The binder covered a surface of Saccharomyces cerevisiae PCC1, a subunit of the EKC/KEOPS complex, where a β-strand lies beside an α-helix and charged residues border a hydrophobic strip. All structures and binding outcomes described here were computed, with no experimental measurement behind them.

Target sequence: MTSKREKSLDHTLELKIPFETERQATIATKVLSPDPILKPQDFQVDYSSEKNVMLVQFRSIDDRVLRVGVSSIIDSIKTIVEAMDVLS

Starting binder, a 125-residue nanobody: DVQLVESGGGLVQPGGSLRLSCAASGFTSSIKAMGWFRQAPGKEREFIGAIVVATGIEYYAVSEKGRFTISRDNSKNTLYLQMNSLRPEDTAVYYCAAAVEDSYFYYEESDFDYWGQGTLVTVSS

Here is the predicted structure of the unmutated complex.
Amino acid sequence: MTSKREKSLDHTLELKIPFETERQATIATKVLSPDPILKPQDFQVDYSSEKNVMLVQFRSIDDRVLRVGVSSIIDSIKTIVEAMDVLS
Amino acid sequence: DVQLVESGGGLVQPGGSLRLSCAASGFTSSIKAMGWFRQAPGKEREFIGAIVVATGIEYYAVSEKGRFTISRDNSKNTLYLQMNSLRPEDTAVYYCAAAVEDSYFYYEESDFDYWGQGTLVTVSS
Repeated sequence: MTSKREKSLDHTLELKIPFETERQATIATKVLSPDPILKPQDFQVDYSSEKNVMLVQFRSIDDRVLRVGVSSIIDSIKTIVEAMDVLS
Repeated sequence: DVQLVESGGGLVQPGGSLRLSCAASGFTSSIKAMGWFRQAPGKEREFIGAIVVATGIEYYAVSEKGRFTISRDNSKNTLYLQMNSLRPEDTAVYYCAAAVEDSYFYYEESDFDYWGQGTLVTVSS
């Protein structure tokens, strides 16, 4: 038995989210940095920032898992963006 | 109604670059998002990326990081696709599309209401 059950995370999506300042993008990245993923073999999210842009990379085993995961995280991003707009 | 016209396609050598344009006309104030798709011969049409007009958020479904960049000129209602380091596998008809309703998931083909005629990109030595 040589084969491990290894799913390819080949269903991908990348978001580029512009903020008004580099600091806002950095803060959003830190706030959203993930808690441990319970099923990292099925779905992963990576956050980073470059200048005033937050980069979010999603990887998933299929379109269904991708859609559910992305939708949840987009809601979180919208909440953070709205909070930053209020405080500005 | 919205009309979309793509341009900038053509023959290019591997490793080259092309910039595609998509001019929107008609009822352009209704546009909520614009995106690029492509269809290679014998393959399903594939999402490349999109930009949301109100927020500037960009979506990319292409696994080839950094080679393709979407941008939009607000003053001209024109969407661009910058393609770098082109490969023969990038040979396809490239389509511009526009969505007139908000969507939670901006990368699905069914979310786009208006489509251009397409512009052919051929990458060949």

Residues were numbered sequentially along each chain, not by an antibody scheme. Initially, binder Glu58 in CDR2 and Tyr60 in the framework made backbone hydrogen bonds with target Lys16 and Glu14, respectively. Binder Ile57 rested on target Ile17, and binder Tyr59 on target Leu13, Leu15 and Ile74. In CDR3, Glu108 formed a salt bridge with target Arg67. Each step mutated the working design, the best binder up to that point.

The variant with serine in place of Thr55 showed essentially unchanged predicted binding. Both CDR2 side chains only grazed target Pro18, suggesting that the threonine methyl group contributed little. Although binder Tyr104 settled against the target helix, the mutation was not kept.

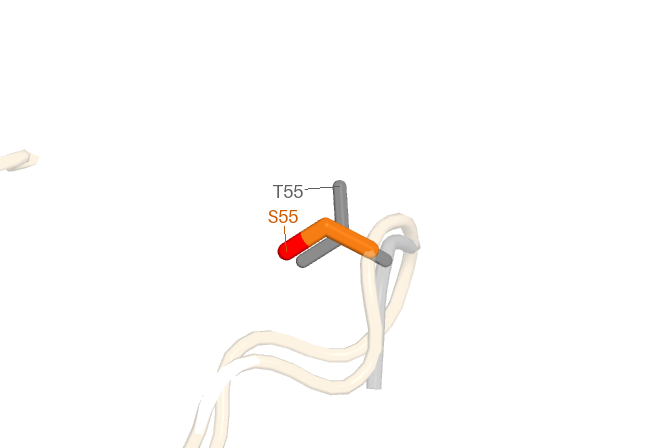
Serine (orange) in place of Thr55 (gray), with no target residue (otherwise blue) near enough to draw. These views use one predicted model apiece and draw its polar contacts as dashes; the discussion ignores those that don't recur across predictions.

Aspartate in place of both Glu58 and Glu108, with asparagine in place of Tyr107, was predicted to reduce affinity sharply. No reliable pose emerged. Shortening the acidic side chains may have compromised their reach to target Lys16 and Arg67, but the effects were not separable. The starting design was retained.

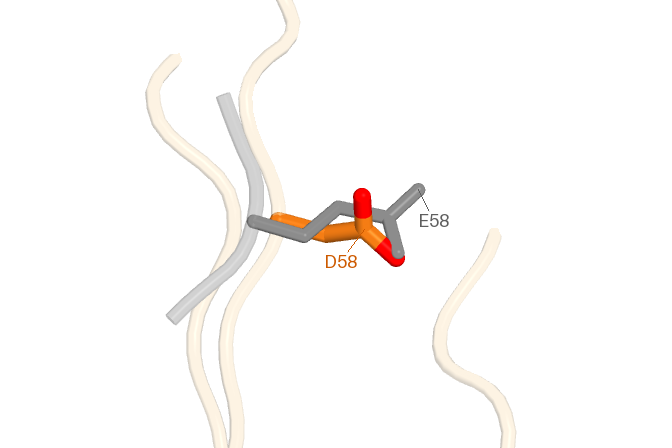
Aspartate in place of Glu58, with the binders superimposed and no target residue near enough to draw.

Introducing leucine in place of Glu58, glutamate in place of Asp102 and valine in place of Glu108 greatly decreased computed affinity, and the set was discarded. The binder could not be placed with confidence. Its Asp102 had made no stable contact, so lost glutamate interactions, including the salt bridge to target Arg67, were the likelier cause.

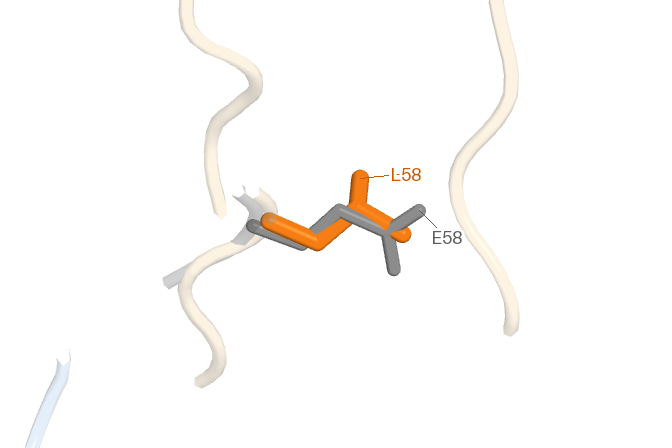
Leucine in place of Glu58, with the binders superimposed and no target residue in drawing range.

The variant with asparagine in place of Ile57 and tryptophan in place of both Glu58 and Glu108 showed much weaker predicted binding and was dropped. Its pose was uncertain. A hydrophobic contact residue had become polar, and two acids facing basic target residues had become bulky aromatics; any of these could have contributed.

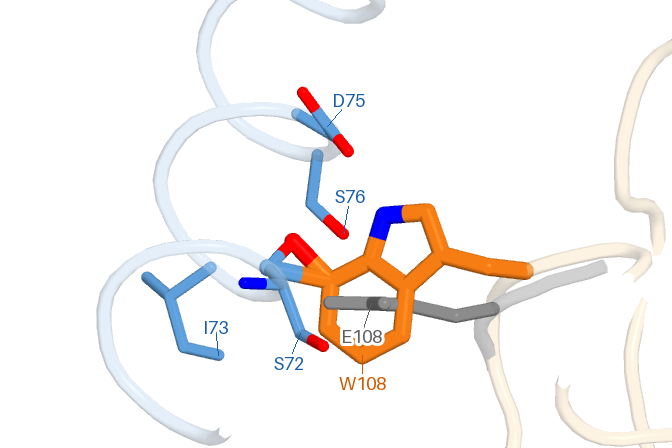
Tryptophan in place of Glu108, with the binders superimposed, near target Ser72, Ile73, Asp75 and Ser76.

Alanine in place of Thr55, with tyrosine in place of both Gly56 and Phe105, was predicted to reduce affinity. The original residues had only brushed the target, and the variant had no dependable pose, so the contacts did not explain the loss. The working design stayed the same.

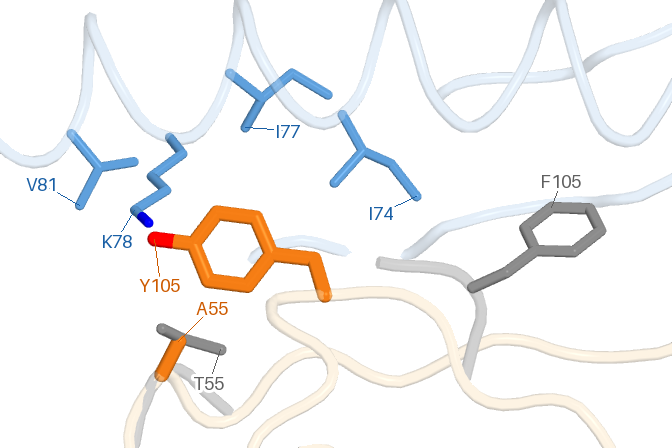
Tyrosine in place of Phe105 and alanine in place of Thr55, with the binders superimposed, alongside target Ile74, Ile77, Lys78 and Val81.

Introducing valine in place of Tyr59, tryptophan in place of Tyr104 and lysine in place of Tyr107 increased predicted affinity. Val59 kept target Leu13 and Leu15 but lost Ile74. In CDR3, Trp104 lay against target Ser71 and Ile74, where tyrosine had hardly engaged the helix. Lys107, whose predecessor had no stable contact, reached target Leu13, as did binder Phe105. Fuller coverage of the hydrophobic strip may have helped, and all three mutations were carried forward.

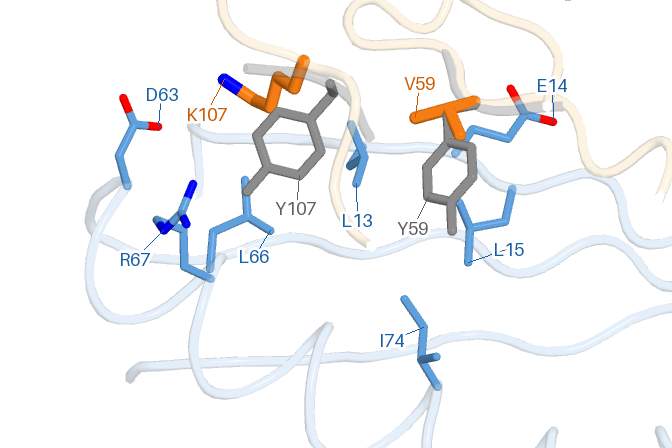
Valine in place of Tyr59 and lysine in place of Tyr107, with target Leu13, Leu15, Asp63, Leu66, Arg67 and Ile74.

The variant with tryptophan in place of Gly56, glutamine in place of Glu58 and serine in place of Trp104 showed about the same modelled binding. Trp56 remained peripheral, and Gln58 preserved both the backbone bond and the packing with target Lys16. Ser104 gave up target Ile74 but hydrogen-bonded to Ser71, while binder Thr55 and Ile57 gained helix contacts. These changes may have offset one another, and none was kept.

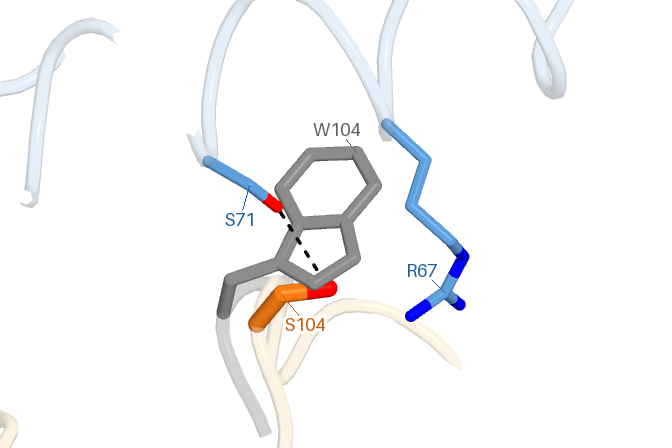
Serine in place of Trp104, with the binders superimposed, near target Arg67 and Ser71.

Aspartate in place of Trp104 was predicted to enhance affinity and entered the working design. Packing against target Ser71 and Ile74 gave way to a salt bridge with Lys78. That attraction apparently outweighed both the lost packing and the proximity of the negatively charged target Asp75.

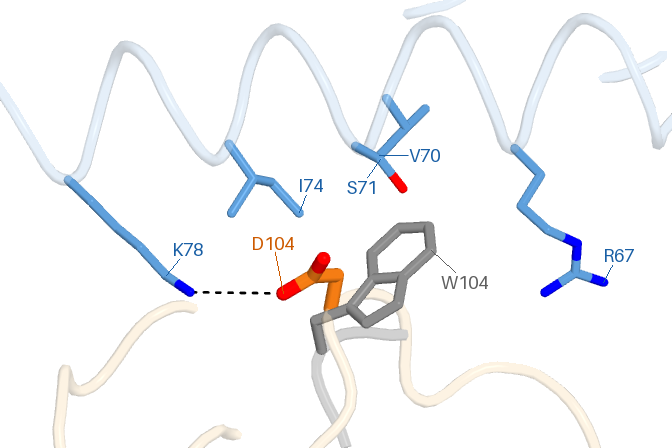
Aspartate in place of Trp104, with target Arg67, Val70, Ser71, Ile74 and Lys78.

Introducing tryptophan in place of Glu58, histidine in place of Val59 and isoleucine in place of Asp104 greatly decreased expected affinity and left the pose unresolved. The set removed the partner of target Lys78 and altered two residues along the target strand, so no single cause could be assigned. It was rejected.

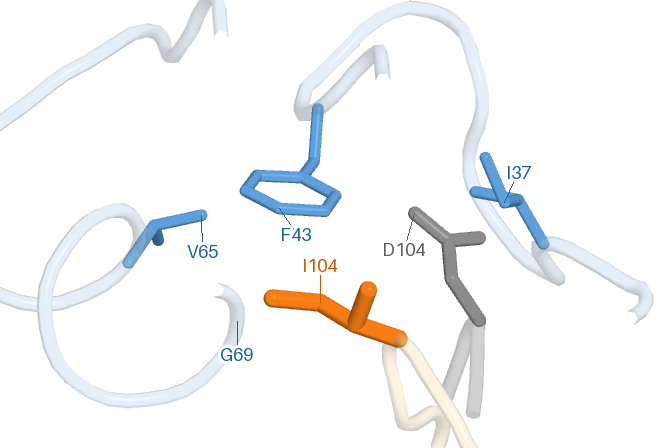
Isoleucine in place of Asp104, with the binders superimposed, near target Ile37, Phe43, Val65 and Gly69.

The variant with isoleucine in place of Glu58 showed far weaker predicted binding and was not kept. The backbone bond to target Lys16 survived, but packing against that lysine disappeared, and new contacts from binder Ile57 and Lys65 did not compensate. A β-branched hydrocarbon probably suited the lysine less well than a flexible, oppositely charged side chain.

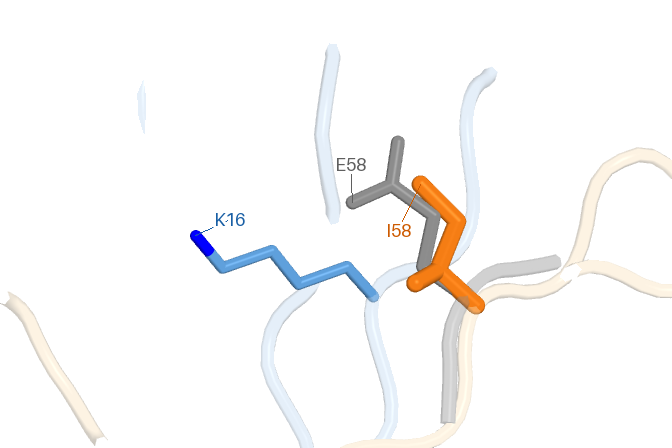
Isoleucine in place of Glu58, beside target Lys16.

Tryptophan in place of Gly56, leucine in place of Ile57 and valine in place of Glu108 were together predicted to reduce affinity. Trp56 again made little contact, while Leu57 added target Leu15 and Ile74. Val108 lost the salt bridge to target Arg67, although binder Asp111 formed one, and binder Glu58 stopped packing against target Lys16. The losses seemingly prevailed, and the set was discarded.

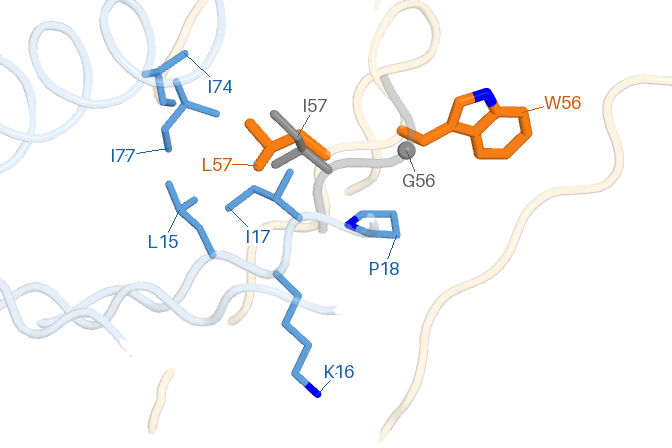
Leucine in place of Ile57 and tryptophan in place of Gly56, with target Leu15, Lys16, Ile17, Pro18 and Ile74.

Introducing valine in place of Phe105 increased computed affinity, and the mutation was adopted. The smaller residue relinquished target Leu13 and Leu66, kept Arg67 and Val70, and added Ser71 and a backbone hydrogen bond to Arg67. Binder Asp111 also paired with that arginine. Reduced bulk may have let this version of CDR3 fit the helix more closely.

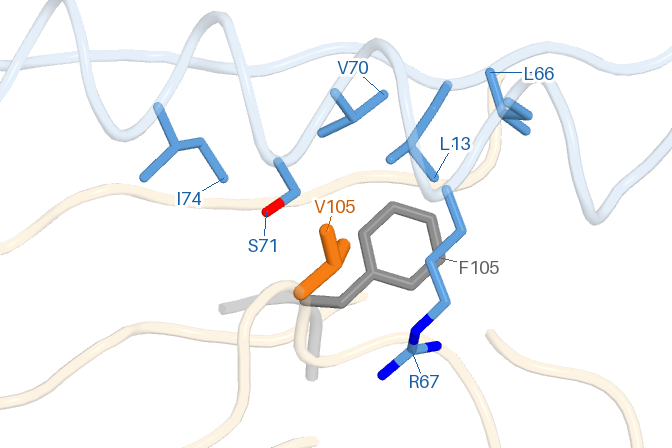
Valine in place of Phe105, with target Leu13, Leu66, Arg67, Val70 and Ser71.

The variant with leucine in place of Glu58 showed reduced predicted binding. Leucine kept both the backbone bond and the packing with target Lys16, so contacts alone did not account for the decline. Loss of a polar, negative group near the lysine was a plausible reason, and glutamate was retained.

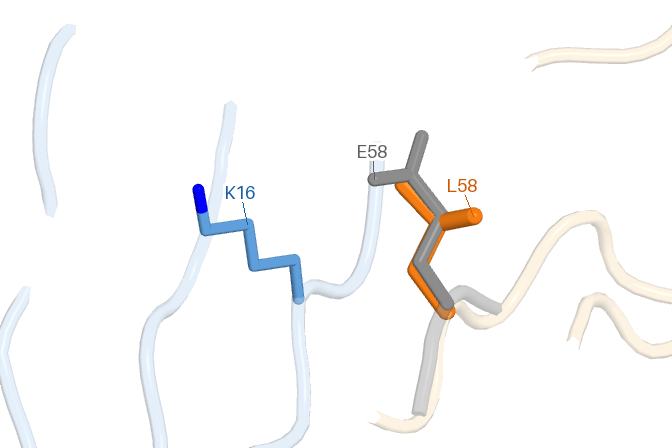
Leucine in place of Glu58, beside target Lys16.

Tyrosine in place of Val59, serine in place of Val105 and histidine in place of Lys107 were predicted to leave affinity about level. Tyr59 covered the same target leucines as valine. Ser105 hydrogen-bonded to target Arg67 but lost the helix packing, whereas His107 kept target Leu13 and leaned on Arg67, where lysine had placed a like charge. Gains and losses perhaps cancelled, and the working design stood.

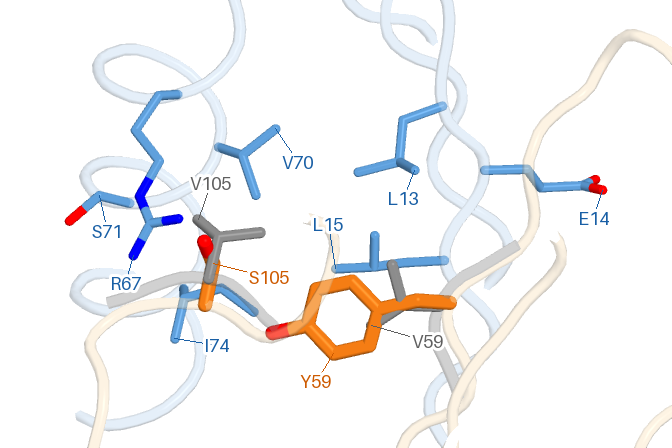
Tyrosine in place of Val59 and serine in place of Val105, with target Leu13, Leu15, Arg67, Val70 and Ser71.

Introducing tyrosine in place of Asp104 decreased modelled affinity, so aspartate stayed. In the working design, its salt bridge had by then shifted to target Arg67. Tyrosine exchanged that bridge for packing and a hydrogen bond with target Asp75, and binder Val105 lost contact with target Ser71. The charge pair appeared more valuable in this background.

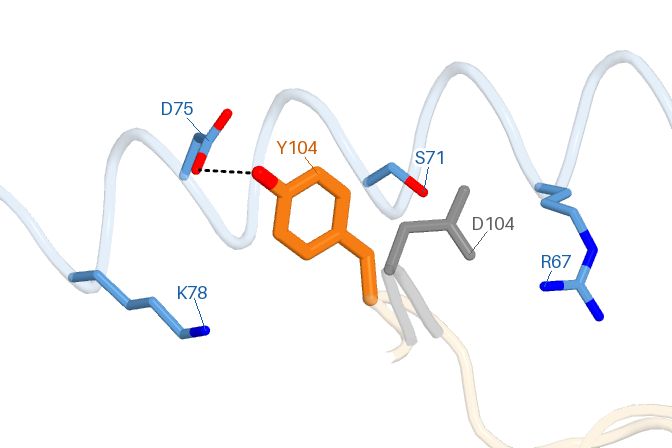
Tyrosine in place of Asp104, with target Arg67, Ser71, Asp75 and Lys78.

The variant with tyrosine in place of Glu58 showed greatly reduced predicted binding and was dropped. As with isoleucine, the backbone bond to target Lys16 persisted without the packing. Binder Asp104 also lost its bridge to target Arg67, suggesting that the disturbance extended into CDR3.

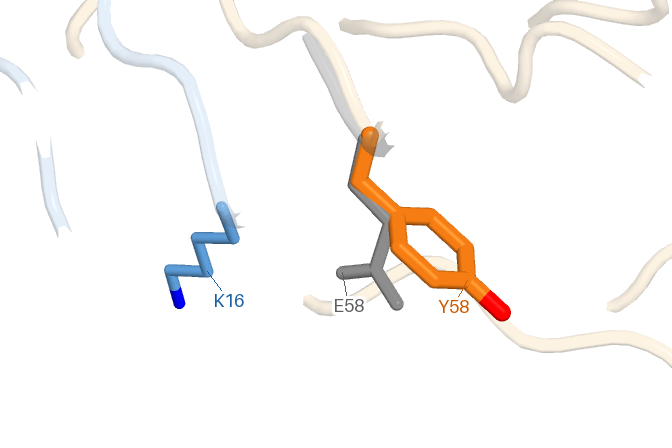
Tyrosine in place of Glu58, beside target Lys16.

Tyrosine in place of both Val59 and Asp104, with phenylalanine in place of Val105, was predicted to enhance affinity, and all three were adopted. Tyr59 held target Leu13 and Leu15, Tyr104 lay across target Ser71, Ile74 and Asp75, and Phe105 spanned target Leu13, Leu66, Arg67 and Val70. Because Tyr104 alone had been unfavorable, the aromatic residues probably depended on one another to cover the strip.

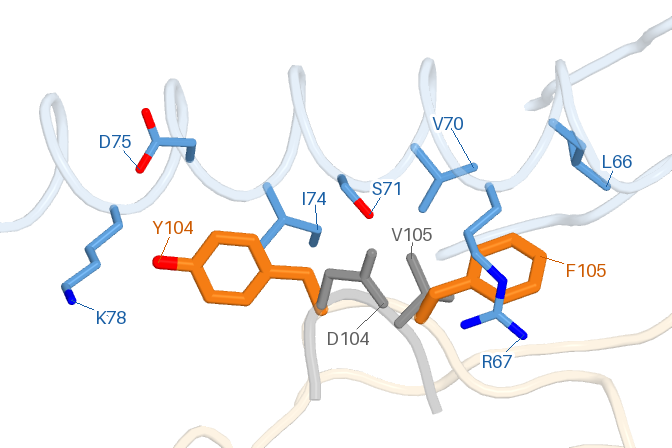
Phenylalanine in place of Val105 and tyrosine in place of Asp104, with target Leu66, Arg67, Val70, Ser71, Ile74 and Asp75.

Introducing histidine in place of Phe105 sharply decreased predicted affinity, and phenylalanine was kept. No trustworthy pose remained. The polar imidazole was presumably a poor match for target Leu13, Leu66 and Val70, although the much smaller serine had been tolerated alongside other mutations.

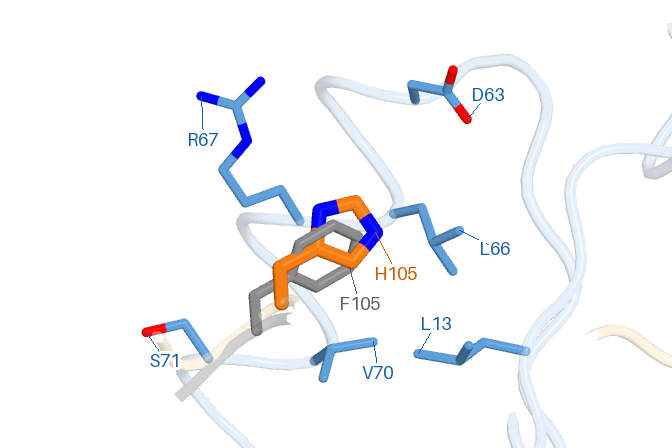
Histidine in place of Phe105, with target Leu13, Asp63, Leu66, Arg67 and Val70.

The best design overall was the one that had regained Tyr59, Tyr104 and Phe105: DVQLVESGGGLVQPGGSLRLSCAASGFTSSIKAMGWFRQAPGKEREFIGAIVVATGIEYYAVSEKGRFTISRDNSKNTLYLQMNSLRPEDTAVYYCAAAVEDSYFYKEESDFDYWGQGTLVTVSS

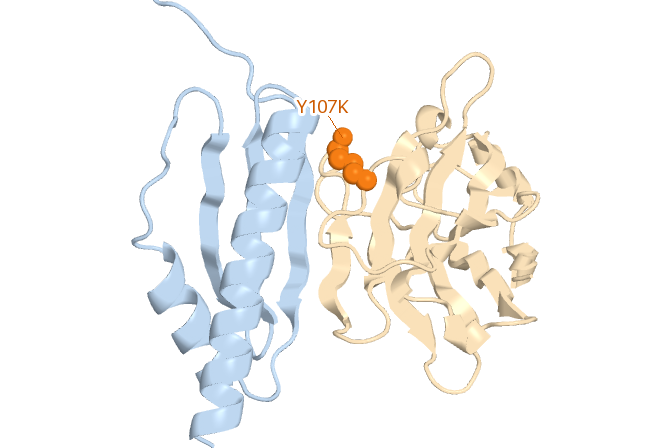
The final complex, with the target pale blue, the binder pale orange and the side chain that differs from the start as orange spheres.

This design had a confident pose and far better predicted binding than the start, yet it differed only by lysine in place of Tyr107. The reversions therefore isolated that mutation. Where tyrosine had made no lasting contact, Lys107 lay against target Leu13 and Leu66 and formed a salt bridge with Asp63. A hydrocarbon stem ending in a positive charge probably suited this boundary between hydrophobic and acidic surface.

Along the target strand, the predictions favored backbone pairing through binder positions 58 and 60, with hydrophobic side chains at 57 and 59 covering target Leu13, Leu15 and Ile17, supported by framework Phe47 and Val62. Position 58 was best served by glutamate, with glutamine tolerated in one combination; isoleucine, leucine and tyrosine each lowered predicted affinity despite an intact backbone bond.

Along the helix, they favored lysine at binder position 107, acidic residues at 108 and 111 facing target Arg67, and tyrosine and phenylalanine at 104 and 105. Aspartate and valine made an alternative pair there alongside Val59, so these positions were best chosen together. The mutations to avoid were hydrophobic or aromatic residues at 58, histidine at 105 and, less certainly because it was never mutated alone, replacement of Glu108.